Student: The target is L-threonylcarbamoyladenylate synthase from a Marinimicrobia bacterium: MGRIIKYNSPSAVLQACDVLCKGGIIVYPTDTVYGLGCDSKNETAIKRLNKIKNRSGPISVIAPDKKIALDWMSIKKNQIKNIKNKLENGNTVIVPAKRNICSELIMGKGNSLGIRIPENHFCKMLSSLYLNPITSTSVNRTGKSPLTKPDDIRNEFKYDLDLIIDSGTINGSASKVFLFKDHGWEQLR

The starting design is a 63-residue minibinder: MYMPVEEFEEKFEKLPTLEEKAEAAYEYQKAMRESIDSEEERERRRKARRRGLKMLLEAVRGQ

How does it sit?

Tutor: All structures and outcomes here are computed, not measured. The binder's helix 2 lies along target residues His121 to Ser128 and reaches Asp65, Lys67 and Ile68. Its helix 3 covers target Leu14, Cys17, Asp18, Tyr130 and Leu131.

Student: What's the predicted effect of Y26F on binding?

Tutor: Strongly negative. Binder Tyr26, on helix 2, rests against target His121, Lys124, Met125 and Ser128. With phenylalanine, the binder cannot be placed reliably. Only a hydroxyl is removed, and the contacts don't explain so large a loss.

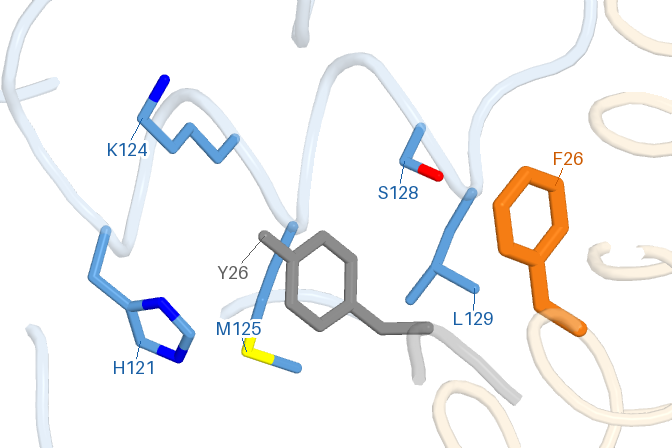
Y26F overlaid on the earlier pose, with the old side chain gray, the new one orange, and target residues including His121, Lys124 and Met125 blue. The close-ups each come from a single predicted structure, whose polar contacts are dashed; the text counts only contacts that most of the models share.

Student: Would Q29H disrupt binding?

Tutor: Yes, predicted binding weakens. Binder Gln29, on helix 2, hydrogen-bonds to target Ser128, while the variant has no dependable placement. Perhaps the shorter, stiffer histidine neither keeps that bond nor offers a useful substitute.

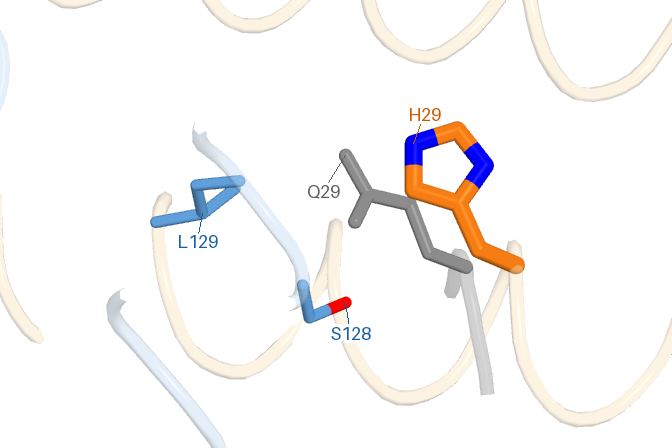
Q29H beside target Ser128 and Leu129.

Student: Does L18V/D37V retain, exceed or fall short of the starting design's binding?

Tutor: It falls far short in the prediction. Binder Leu18, on helix 2, touches target Ser11, and binder Asp37, in a loop, forms a salt bridge with target Lys67. Valines shorten the first and remove the second's charge, and the binder's position becomes uncertain. Either replacement could be responsible.

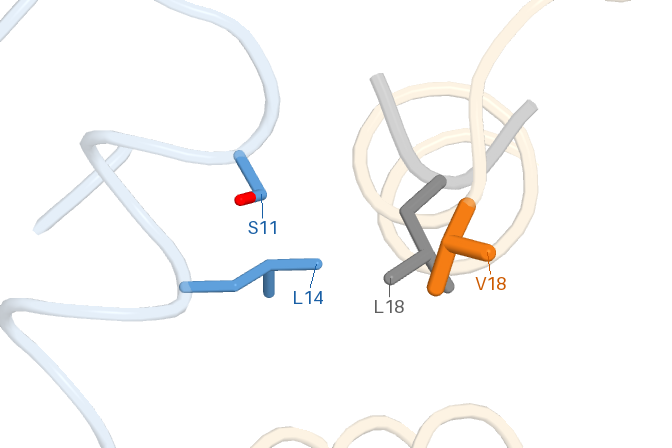
L18V overlaid on the earlier pose, near target Ser11 and Leu14.

Student: Is binding diminished in the R33S/V60Y variant?

Tutor: No, it is predicted to be enhanced, making this the best design so far. On helix 2, binder Arg33 has a salt bridge to target Asp65 and hydrogen bonds to Lys67 and Ser128. The smaller Ser33 hydrogen-bonds to Asp65 and stays against target Ile68. On helix 3, binder Val60 touches only target Leu14, whereas Tyr60 also covers Ser11, Gln15 and Asp18. That breadth may help, though neither replacement is tested alone here. Elsewhere, binder Leu56 gains contact with target Leu129, and binder Gln29 loses its hydrogen bond.

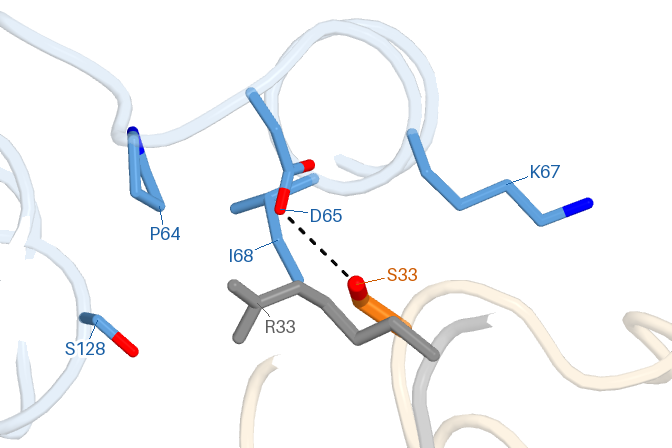
R33S among target Asp65, Lys67, Ile68 and Ser128.

Student: In the model, does adding R46Y tighten or loosen the complex?

Tutor: It tightens it, and is carried forward. Binder Arg46, on helix 3, pairs with target Asp71 but sits near the positive Lys98. Tyr46 instead lies against target Leu131, which binder Leu53 stops touching. Nonpolar contact and reduced repulsion plausibly outweigh the lost salt bridge.

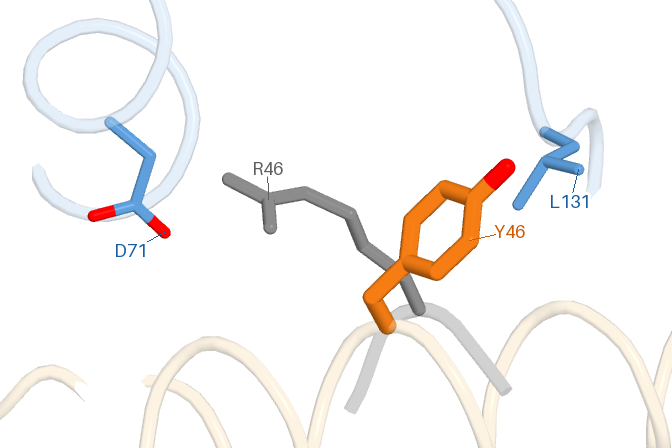
R46Y with target Asp71 and Leu131.

Student: What is S35D expected to do for binding?

Tutor: Harm. Binder Ser35, on helix 2, has a backbone hydrogen bond with target Lys67, which Asp35 only grazes. Despite the opposite charges, no salt bridge forms, so the lost bond probably goes uncompensated.

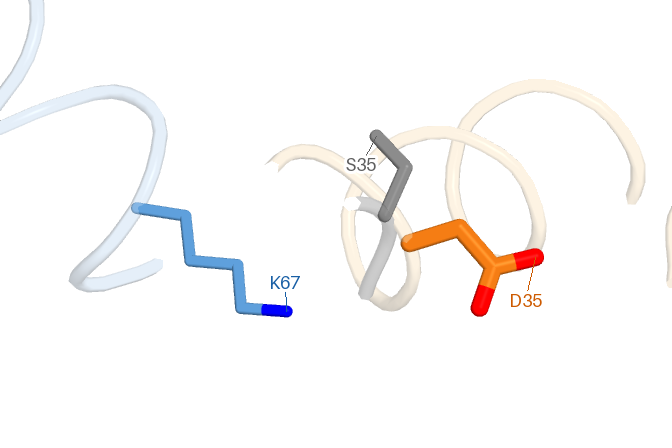
S35D next to target Lys67.

Student: Would L53F/Y60K disrupt binding?

Tutor: Yes, severely, in the prediction. On helix 3, binder Leu53 touches target Cys17 and Tyr130, but the bulkier Phe53 keeps only Tyr130. Binder Lys60 keeps only target Asp18 from the tyrosine's patch. The binder shifts, and its Leu57 and Arg61 lose their hold on that target helix. The blame can't be divided between the replacements.

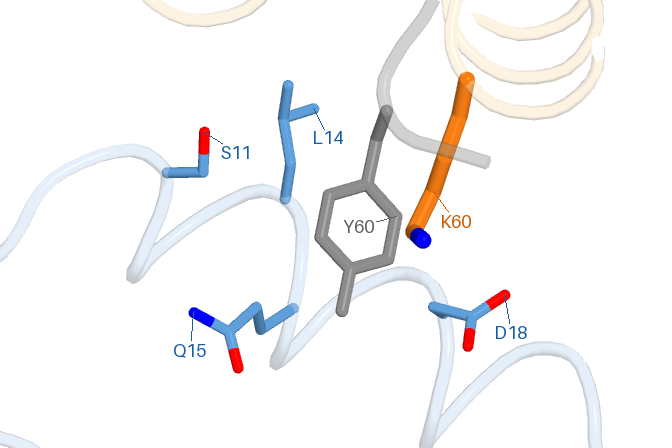
Y60K facing target Ser11, Leu14, Gln15 and Asp18.

Student: Does L18F match, exceed or fall short of the best design so far?

Tutor: Its computed binding falls far short. Binder Leu18 now touches target Leu14, and so does Phe18. However, binder Tyr26 loses contact with target His121, Lys124 and Met125, despite gains elsewhere around target Leu131 and Asn132. The larger ring may disturb how helix 2 sits.

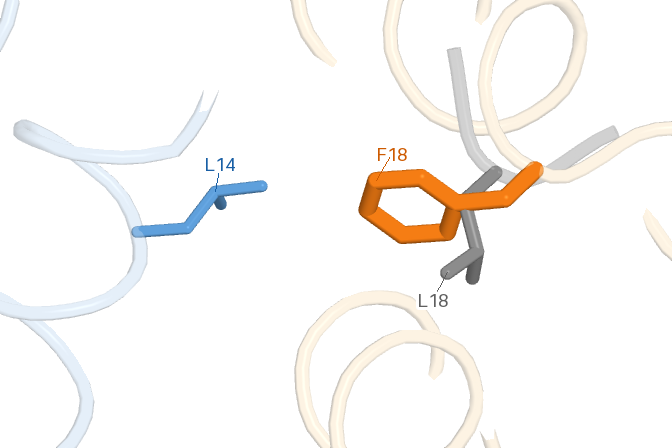
L18F by target Leu14, with the old binder overlaid on the new pose.

Student: Is binding diminished with L57I?

Tutor: Yes, modelled binding is diminished. Binder Leu57, on helix 3, meets target Cys17, Asp18 and Cys21 in the best design so far. Ile57 misses Cys21, although binder Leu53 regains target Leu131. Isoleucine branches nearer the backbone, a shape that seems to fit less well.

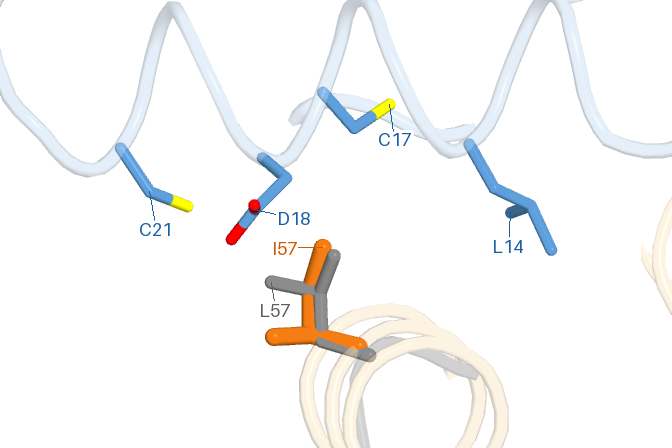
L57I against target Cys17, Asp18 and Cys21.

Student: Does R42I tighten or loosen the modelled complex?

Tutor: It loosens it greatly. Binder Arg42, on helix 3, lies against target Asp71, though also near Lys98. With isoleucine, no convincing arrangement emerges. A long, positive side chain beside the aspartate may be worth the repulsion from the lysine.

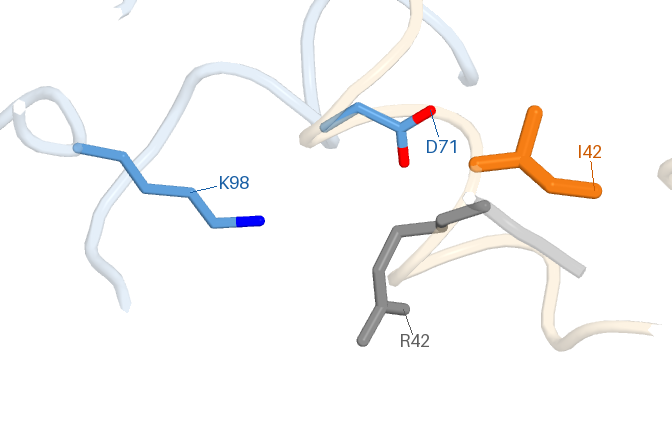
R42I overlaid on the earlier pose, near target Asp71 and Lys98.

Student: What's the predicted effect of R49Y/R61Y?

Tutor: Very negative. On helix 3, binder Arg49 hydrogen-bonds to the target backbone at Ser127, Ser128 and Tyr130, while binder Arg61 forms a salt bridge with target Asp18. The variant has no trustworthy placement. Tyrosine lacks arginine's charge and multiple hydrogen-bond donors, which could matter at either site.

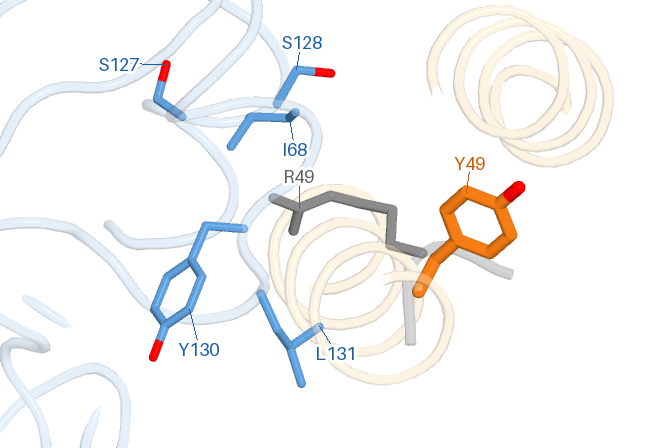
R49Y overlaid on the earlier pose, near target Ser127, Ser128 and Tyr130.

Student: Would Y60R disrupt binding?

Tutor: Yes, the predicted loss is large. Binder Tyr60 spreads across target Ser11, Leu14, Gln15 and Asp18, but Arg60 merely brushes Ser11 and Leu14. The binder moves, and its Arg61 loses the salt bridge to Asp18. A flexible, charged chain appears to be a poor substitute for the ring.

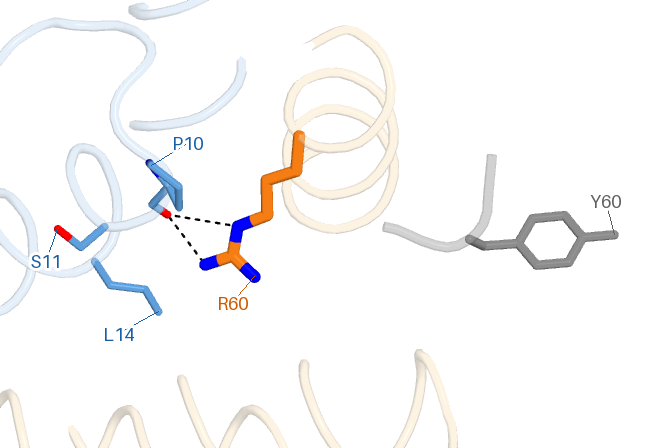
Y60R near target Pro10, Ser11 and Leu14, with the old binder overlaid on the new pose.

Student: How does Y60I compare with the best design so far?

Tutor: Its predicted binding falls short. Binder Ile60 keeps target Leu14 and Gln15 but gives up Ser11 and Asp18. This suggests that being hydrophobic is not enough, and that tyrosine's reach matters.

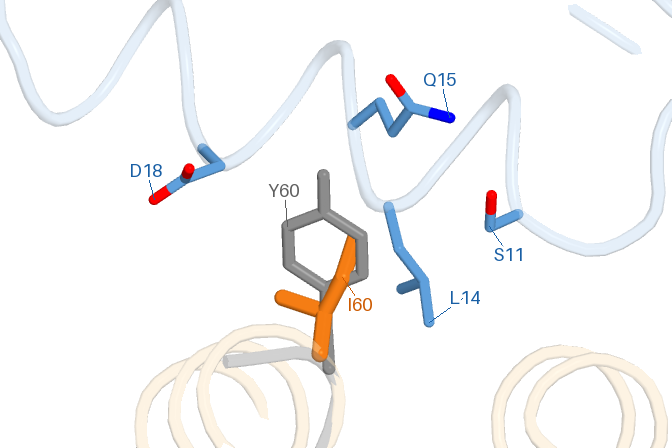
Y60I with target Ser11, Leu14, Gln15 and Asp18.

Student: Is binding diminished in the L56R variant?

Tutor: Yes, it is expected to drop sharply. Binder Leu56, on helix 3, nestles against target Leu14 and Leu129, and with arginine the binder finds no clear position. Putting a charge against those leucines is probably costly.

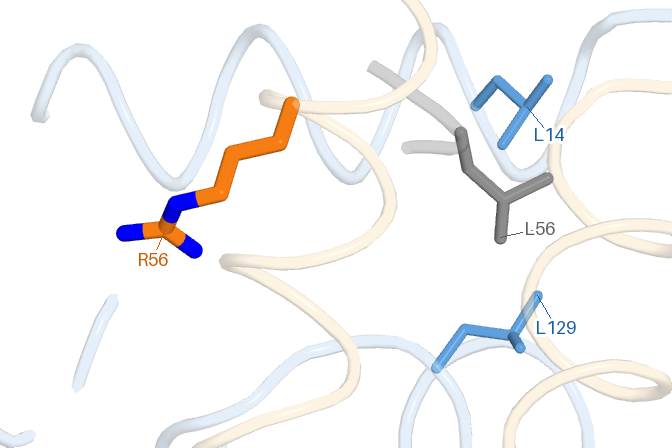
L56R overlaid on the earlier pose, by target Leu14 and Leu129.

Student: In the model, does Q29Y tighten or loosen the complex?

Tutor: It tightens it, giving a new best design so far. Binder Gln29 by now only skims target Ser128 and Leu129, whereas Tyr29 settles onto Leu129. Binder Glu23 also gains a hydrogen bond to target His121, and binder Arg49 trades its bond to target Ser127 for contact with Leu131. The ring likely supplies nonpolar contact where glutamine contributes little.

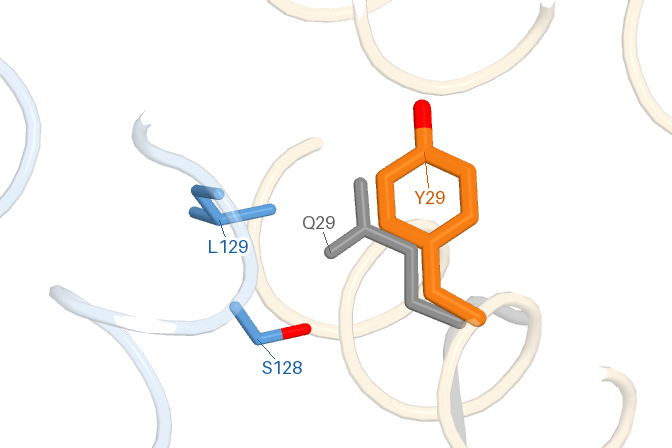
Q29Y beside target Ser128 and Leu129.

Student: What's the predicted effect of Y26F on this design?

Tutor: Neutral, so the binder keeps Tyr26. Phe26 meets the same target residues, His121, Lys124, Met125 and Ser128, and binder Asp37 gains a salt bridge to target Lys67. The hydroxyl looks dispensable here. Since the same replacement fares badly in the starting design, the improved interface may be more tolerant.

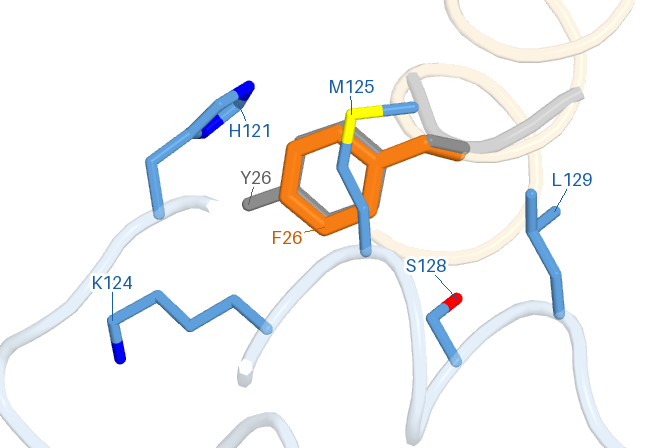
Y26F among target His121, Lys124, Met125 and Ser128.

Student: Which design is best overall?

Tutor: The one carrying Q29Y/R33S/R46Y/V60Y, which has a confidently modelled interface and is predicted to bind far better than the start: MYMPVEEFEEKFEKLPTLEEKAEAAYEYYKAMSESIDSEEERERRYKARRRGLKMLLEAYRGQ

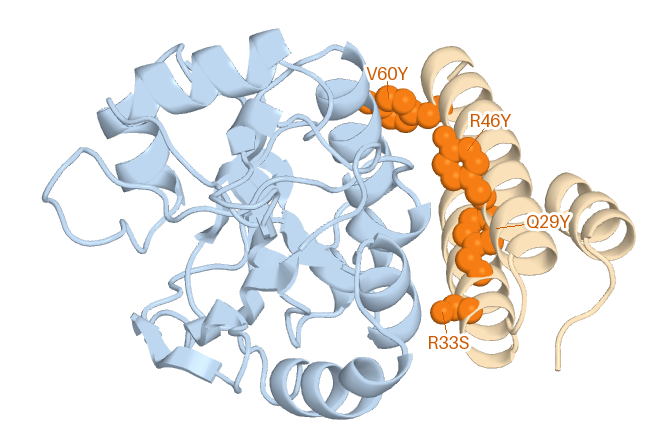
The final complex, with the target pale blue, the binder pale orange and the side chains of Q29Y/R33S/R46Y/V60Y as orange spheres.

Student: What does this target want from a binder?

Tutor: The predictions favor tyrosines laid on the target's leucines: binder Tyr29 on Leu129, Tyr46 on Leu131 and Tyr60 across the Leu14 patch. They also favor an aromatic ring at binder position 26 against target His121 and Met125, and leucines at binder positions 18, 56 and 57, with Leu53 retained beside them.

For polar contacts, the favored design has Ser33 by target Asp65, keeps Ser35, and directs Arg42 to target Asp71, Arg49 to the target backbone and Arg61 to target Asp18. The evidence for binder positions 33, 49, 53 and 61 comes only from paired replacements.

In the binder, the predictions disfavor charge at 35, 56 or 60, extra bulk at 18, histidine at 29, and isoleucine at 42, 57 or 60.